# Shaping a minibinder for Igni_1272

The target is the UPF0179 protein Igni_1272 from Ignicoccus hospitalis.

Target sequence: MKKVLPVPKEFKPGDRFVAVGTLPLCEGCMLKERCEEYKRGWIYEVKGKVGLVEHDCKVHGKVVMGEVEEVGIPLILPKRLAIEGATVEYTPSKCTNKKCPHWRDCTAPWGERVKVKVREVLEEVQCPLGLPLVRVIGVPVEVKRRTRRNIKKGKGGHGKRGLAP

Starting binder: MKKLSPEEKRKLKKKFRKKFRKYKRELRKRYGGDSKEFREKLKALREIFRFMMDLVDNNLPYYPFIPLQ

Predicted complex (target, then binder):
């Protein structure tokens, strides 16, 4: 999805970044509500700048309004499931190896038991346990059902909303 | 995606700690060090910076400083 949002002046078309949201120091900034449209933890890609007007920013120095594309969220998946275009159910790992550099990405990710469409397959992850893992960019699939169906334990098509928005 | 060396990660995290201290001082000046507002804003700032540290550890560039590519 493409949006027009504040972008640091030095960012160029093709640059990607993970949005972290607004900081407490952004209170009172005239662009705060526009910056709040960024989804925390999502990857965005700069497509271009919309105008030449620069705005002061306590975080970035200067920002301009720019066109950005929502790309998706970074996830670690088993290699067998990391197929571009496939929809997979993501379940966070219960790994206890906190010294692993990937531990937080594997265990404290984007919600529980969410479906994502694999958009891009990125690098292989070097798991200390030798598991065949890869990082992907996934787009959460929102299930638009207003009533829960508990006929069978939440399998297939009966999912709940996973990751914020 | 760009993979950071351990030394590059250490330097980037050091920059983040310096930024965190700067922003904390600004919040203290704005709200007063003993105020409820300061404590709430500081808590939010800590969580954001923890999130940014996690991104560095996972080679996922974050919004303020390093593009993903």
């Amino acid at each position: 999805m493409k949006k027009v949002l504040p972008v640091p002046k030095e960012f160029k078309p093709g640059d990607r970044f993970v949005a972290v949201g607004t900081l407490p120091l952004c209170e009172g900034c005239m662009l705060k509500e526009r910056c709040e449209e960024y989804k925390r933890g999502w990857i965005y890609e700069v497509k271009g700048k919309v105008g030449l007007v620069e705005h002061d920013c306590k975080v970035h120095g200067k920002v301009v309004m720019g066109e950005v594309e929502e790309v998706g969220i970074p996830l670690i998946l088993p290699k067998r499931l990391a197929i571009e275009g496939a929809t997979v159910e993501y379940t966070p790992s219960k790994c206890t190896n906190k010294k692993c550099p990937h531990w937080r990405d594997c265990t404290a990710p984007w919600g529980e038991r969410v479906k994502v469409k694999v958009r891009e397959v990125l690098e292989e992850v070097q798991c200390p346990l030798g598991l065949p893992l890869v990082r992907v960019i996934g787009v959460p699939v929102e299930v638009k059902r207003r009533t829960r169906r508990n006929i069978k334990k939440g399998k297939g098509g009966h999912g709940k909303r996973g990751l914020a928005p | 995606m760009k993979k950071l060396s351990p030394e590059e990660k250490r330097k980037l995290k050091k920059k983040f700690r310096k930024k965190f201290r700067k922003y904390k001082r600004e919040l203290r000046k704005r709200y007063g060090g003993d105020s409820k507002e300061f404590r709430e804003k500081l808590k939010a700032l800590r969580e954001i910076f923890r999130f940014m540290m996690d991104l560095v550890d996972n080679n996922l560039p974050y919004y303020p400083f390093i593009p993903l590519q």

Every structure and binding outcome described here is a computational prediction, not a measurement.

## Step 1: L60Y/F65K

Both substitutions fall in the binder's C-terminal loop, where L60 rests against target P74 and F65 has no steady partner. The pair scores slightly above the start and becomes the working design.

The binder shifts, and its P61 loses a backbone hydrogen bond to target V18. Y60 keeps the P74 contact, while K65 lies against target F11 and F17 and forms a salt bridge with D15. Lysine's hydrocarbon stem and charged tip may suit this mixed patch, though either substitution could explain the gain.

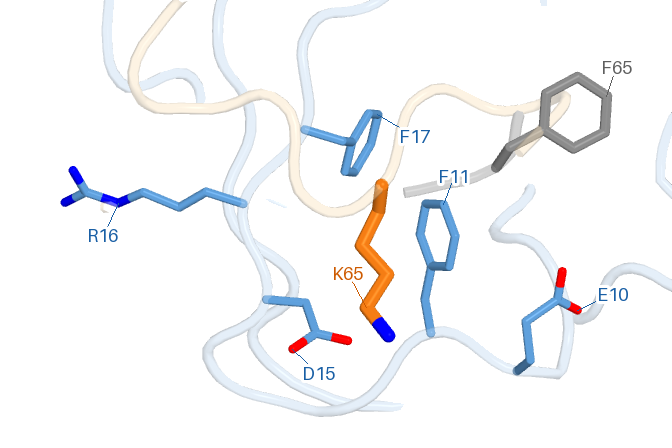
F65K by target E10, F11, D15, R16 and F17, with the old binder overlaid on the new pose, the old side chain gray, the new one orange and target residues blue. These views use one predicted model apiece and draw its polar contacts as dashes; the text counts only contacts that most of the models share.

## Step 2: Q69N

The binder's last residue, Q69, makes no lasting contact. Shortening it to asparagine leaves the ranking about the same, so the working design stays.

N69 only grazes target K58, V59 and G61. The pose moves, but this end of the chain probably contributes little with either amide.

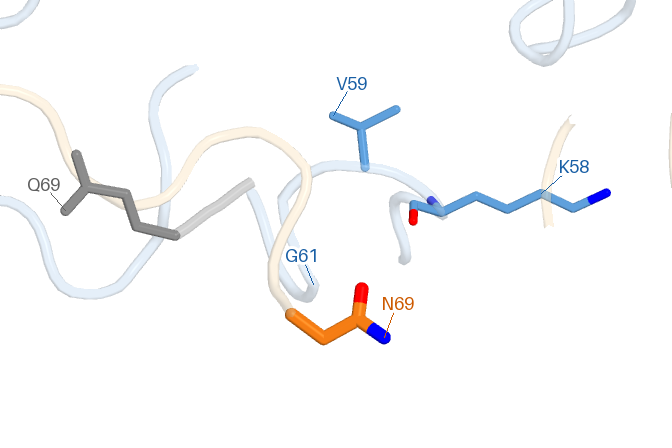
Q69N near target K58, V59 and G61, with the old binder overlaid.

## Step 3: I48E/K65Y

I48, in the binder's second helix, touches target L23, while K65 sits at the F11, D15 and F17 patch. The variant scores about level with the working design and is not kept.

In a shifted pose, E48 forms a salt bridge with target R40. Y65 gives up the D15 bridge but nestles among target P8, F17, Y38 and H60, pairing its backbone with V18. Gains and losses may cancel.

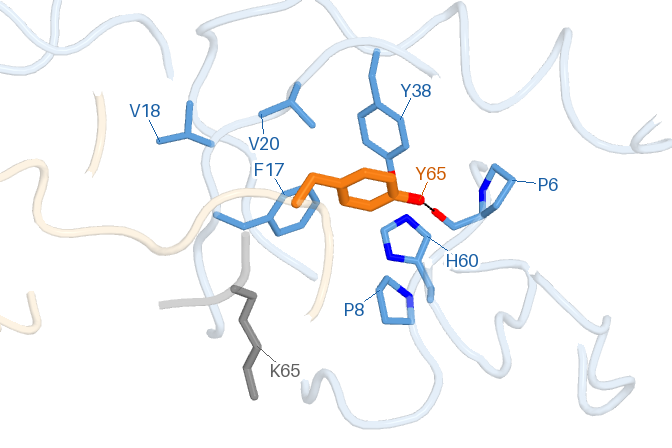
K65Y among target P8, F17, V18, Y38 and H60, with the old binder overlaid.

## Step 4: R30D

R30, in the binder's first helix, sits near another positive charge, target K58. Reversing its charge gives a design that probably ranks worse, and arginine stays.

D30 does form a salt bridge with target K58, and the binder shifts. The contacts do not explain the apparent loss, but exposed salt bridges often earn little, since water already stabilizes both charges.

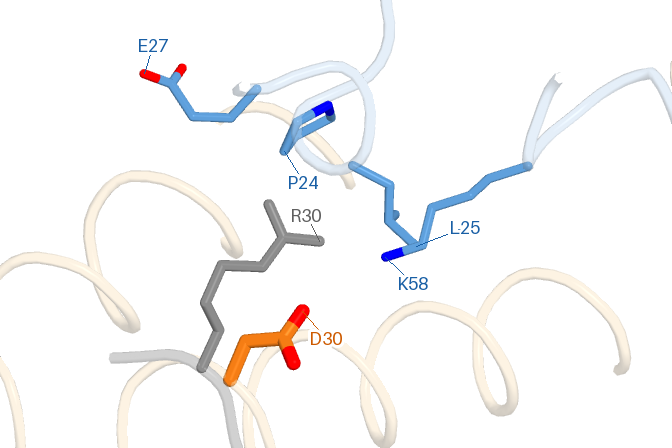
R30D beside target P24, L25, E27 and K58.

## Step 5: Y23W

Y23, also in the first helix, leans on target L23 and L25. With tryptophan here, the binder is predicted to bind slightly more tightly, and the substitution is carried forward.

W23 keeps both leucines and reaches target V59, so the larger ring plausibly covers more hydrophobic surface. Elsewhere, binder L45 picks up target L23, and binder Y60 gains a hydrogen bond to D105.

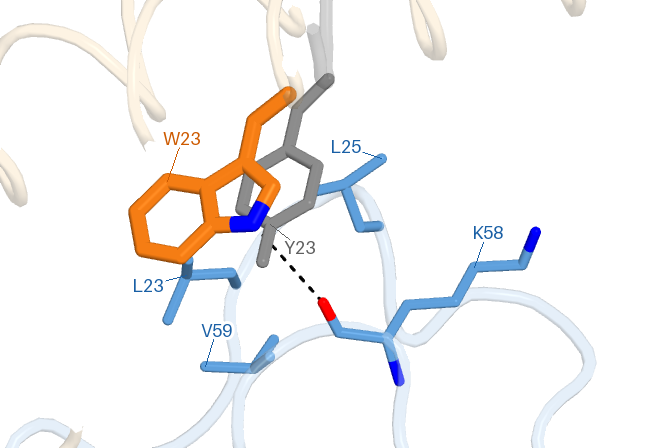
Y23W with target L23, L25, K58 and V59.

## Step 6: K65F

Binder K65 now touches target F11, bridges to D15 and pairs its backbone with R16. Restoring the original phenylalanine ranks worse, so lysine remains.

F65 finds plenty of company in target P8, F11, F17, Y38 and H60. However, the salt bridge goes, the pose changes, and binder L27 and L45 both leave target P24. The ring's new packing may come at the helices' expense.

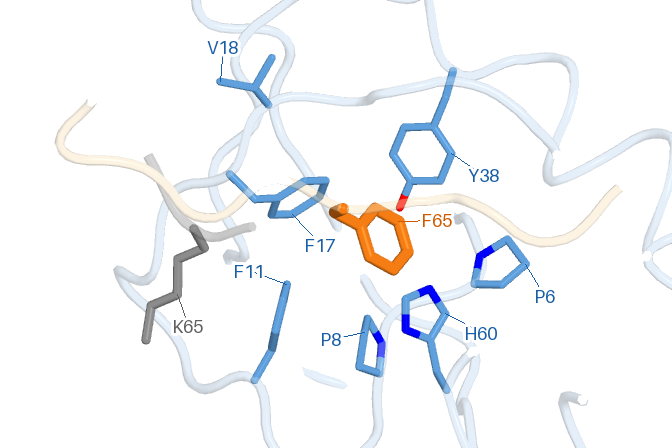
K65F among target P8, F11, F17, Y38 and H60, with the old binder overlaid.

## Step 7: K19L/Y63F/I66F

In the first helix, K19 brushes target V59. In the binder's loop, Y63 grazes target R16 and I66 has no steady partner. Together, the substitutions score far above the working design, and all three are adopted.

The binder settles into a new pose. F63 makes a backbone hydrogen bond with target V18, F66 lies against target V59 and H60, and L19 has no lasting contact. Binder Y62 gains a hydrogen bond to target R16, and P61 and P64 meet target P74 and V20, respectively. A better seated loop may outweigh the lost salt bridge between binder D54 and target R104, but no single substitution can take the credit.

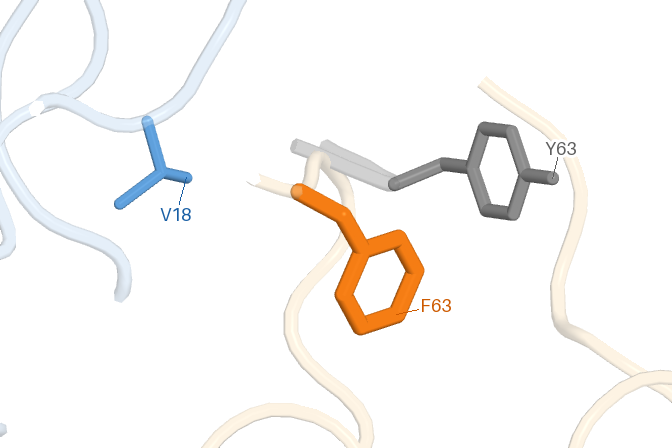
Y63F beside target V18, with the old binder overlaid.

## Step 8: L55F

L55, in the second helix, sits against target V18. Phenylalanine here is predicted to destabilize the complex and is set aside.

F55 touches both V18 and P74 on the target, but the pose shifts: binder Y60 loses P74 and binder F51 loses V20. The bigger ring seems to displace its neighbors.

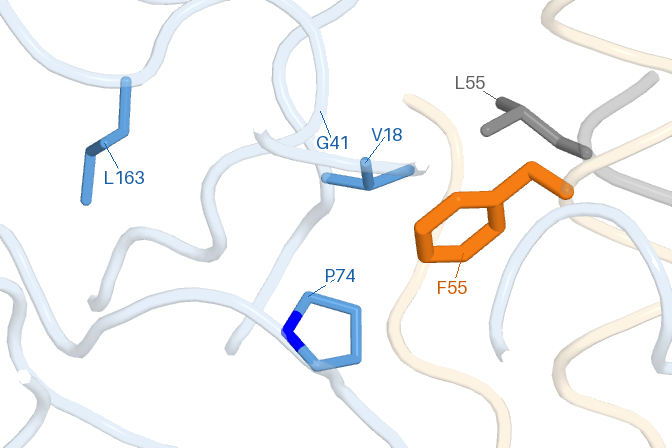
L55F with target V18, G41, P74 and L163.

## Step 9: N58K

At the end of the second helix, N58 rests on target R104. The lysine variant scores below the working design and is dropped.

The new lysine bridges to target D105 but also brings its positive charge near R104, and binder F63 loses its backbone bond to target V18. Repulsion and a loosened loop may cost more than the bridge provides.

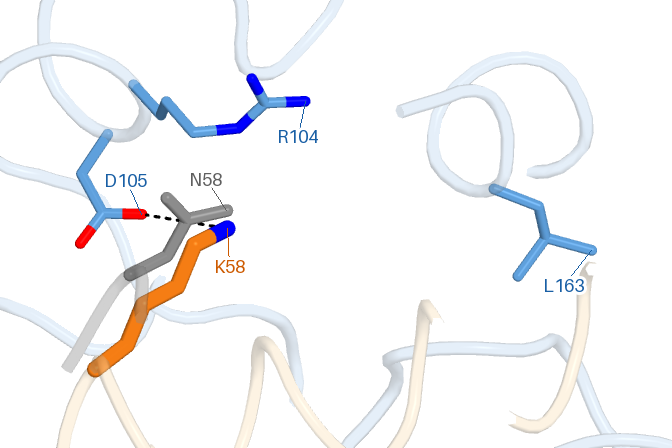
N58K near target R104, D105 and L163.

## Step 10: L45V/I48T/F51H

These residues line the second helix. L45 touches target L23 and P24, I48 touches L23 and R40, and F51 covers V20, R40, G41 and L163. The variant ranks far worse and is discarded.

V45 retains only P24, T48 meets V20 and L23, and H51 merely skims V20 and R40. Smaller or more polar side chains probably weaken this hydrophobic face, although their separate effects are unknown.

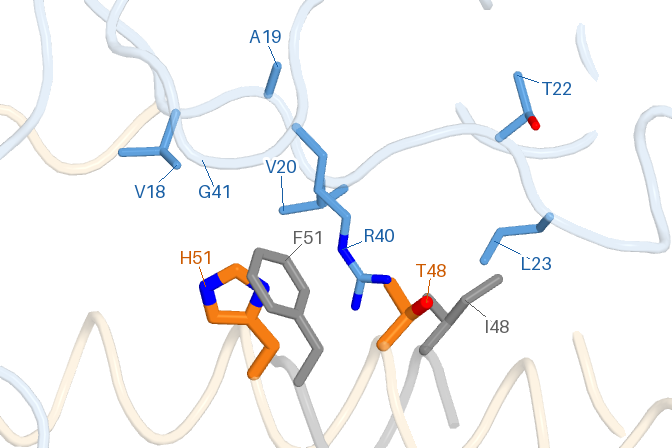
F51H and I48T by target V20, L23, R40 and G41.

## Step 11: K29R/P61S/K65F

K29, in the first helix, has no steady contact. In the loop, P61 lies against target P74 and L122, and K65 against target F11 and F17. Predicted binding is far weaker, so the working design stands.

R29 comes near the like charge of target K58, S61 loses both of proline's partners, and F65 moves to target V20, L23, V59 and H60 as the pose shifts. Losing proline's rigidity and packing may unsettle the loop, but K65F was already unfavorable alone in step 6.

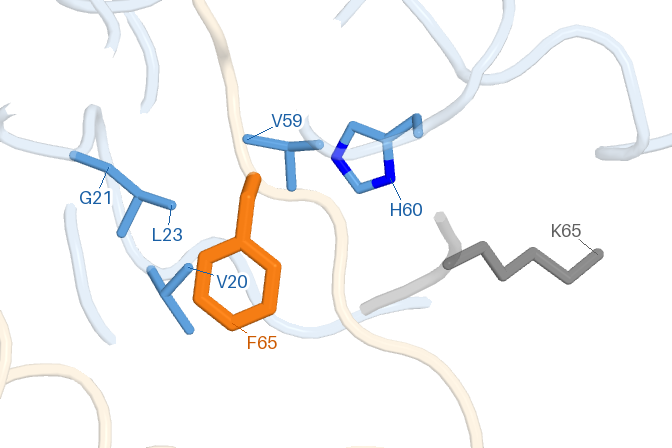
K65F by target V20, L23, V59 and H60, with the old binder overlaid.

## Step 12: L27I/E47Q

L27, in the first helix, contacts target P24 and L25, while E47 in the second has no regular partner. The pair ranks about the same and is not carried forward.

I27 touches the same two residues, and Q47 stays off the interface. The patch seems to accept either branched hydrophobic shape.

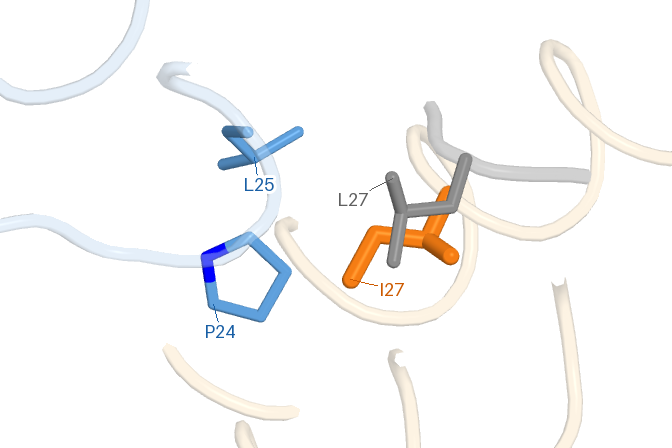
L27I against target P24 and L25.

## Step 13: F51E

Binder F51 spreads its ring over target V20, R40, G41 and L163. Glutamate in its place is predicted to destabilize the complex greatly, and phenylalanine stays.

E51 gains a salt bridge with target R40 and a hydrogen bond to H158, but the ring's packing is gone and the binder shifts. Like the histidine variant in step 10, this suggests that position 51 needs broad nonpolar coverage.

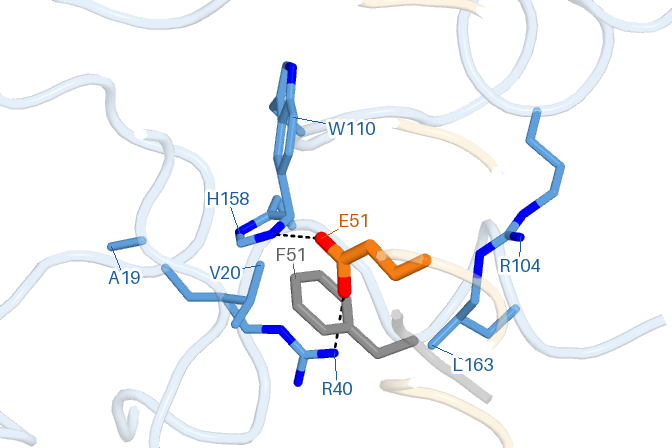
F51E with target V20, R40, H158 and L163.

## Step 14: K18R/F66L

K18, in the first helix, makes no lasting contact, whereas F66 in the loop rests on target V59 and H60. This pair scores below the working design and is left behind.

R18 also finds no partner, and L66 only brushes V59 and H60. Lost aromatic packing is the likelier cause, though the substitutions are not tested separately.

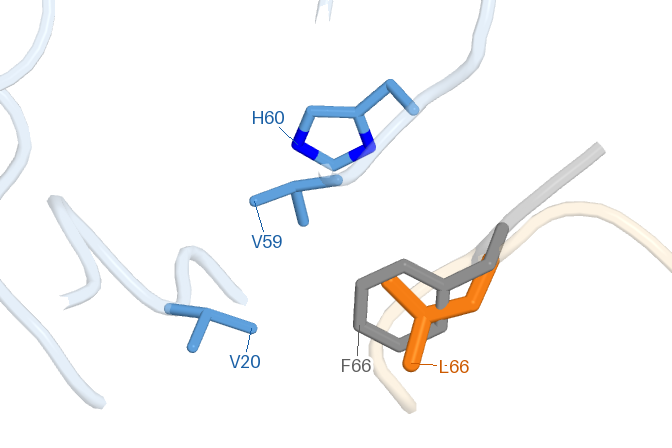
F66L near target V20, V59 and H60.

## Step 15: K65F/F66K

Two loop neighbors swap identities: K65, which touches target F11 and F17, and F66, which touches V59 and H60. The swapped binder is predicted to bind more weakly and is not kept.

Each side chain returns to a familiar patch. F65 takes target V59 and H60, while K66 meets E10 and F11 and bridges to D15. Binder Y62 loses its hydrogen bond to target R16 and P64 leaves V20, suggesting that the loop pays for this rearrangement.

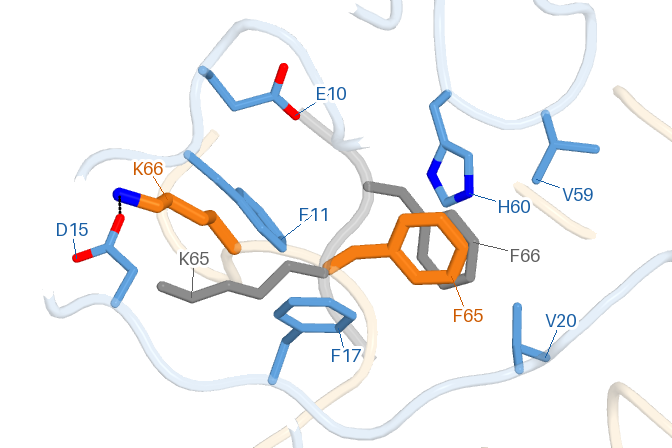
K65F and F66K with target E10, F11, D15, F17, V59 and H60.

## Step 16: N59W/Y60I

At the start of the binder's loop, N59 lightly touches target P101 and R135. Y60 sits against target V18 and P74 and hydrogen-bonds to the G41 backbone. The variant ranks far worse and is rejected.

W59 contacts target P74, L75, D105 and R135 in a shifted pose, but I60 has no steady partner and binder P61 loses its packing. The tryptophan may pull the loop out of place, the tyrosine may be missed, or both.

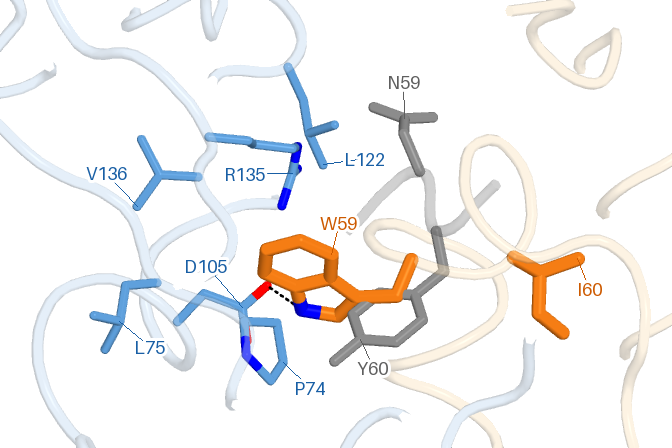
N59W and Y60I by target P74, L75, D105, L122 and R135, with the old binder overlaid.

## What this target wants from a binder

The best design comes from step 7. It carries K19L/Y23W/L60Y/Y63F/F65K/I66F and ranks far better than the start, with a confidently predicted interface.

Final binder: MKKLSPEEKRKLKKKFRKLFRKWKRELRKRYGGDSKEFREKLKALREIFRFMMDLVDNNYPYFPKFPLQ

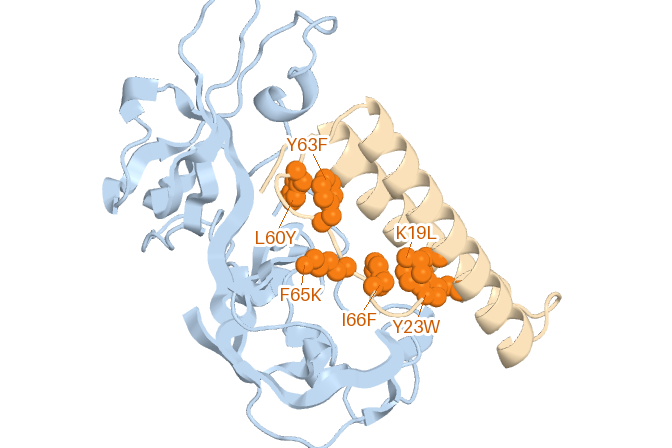
The final complex, with the target pale blue, the binder pale orange and side chains that differ from the start as orange spheres.

The predictions favor a hydrophobic helical face over target L23, P24 and L25, supplied by binder W23, leucine or isoleucine at 27, L45 and I48. At its edge, binder R30 hydrogen-bonds to the target backbone and K41 bridges to target E27. The clearest single preference is for a nonpolar ring at binder position 51, over target V20, R40 and G41. At 55, leucine is favored over bulkier phenylalanine.

They also favor a loop lying along target R16 to V20, held by binder Y62, the F63 backbone and P64. On one side, binder Y60 and P61 cover target P74. On the other, lysine at 65 meets target F11 and F17, and phenylalanine at 66 covers V59 and H60. Most of this loop evidence comes from combined substitutions.

The predictions disfavor polar replacements for F51, lysine beside target R104, phenylalanine at 65, and new salt bridges or bulky rings that come at the cost of existing packing.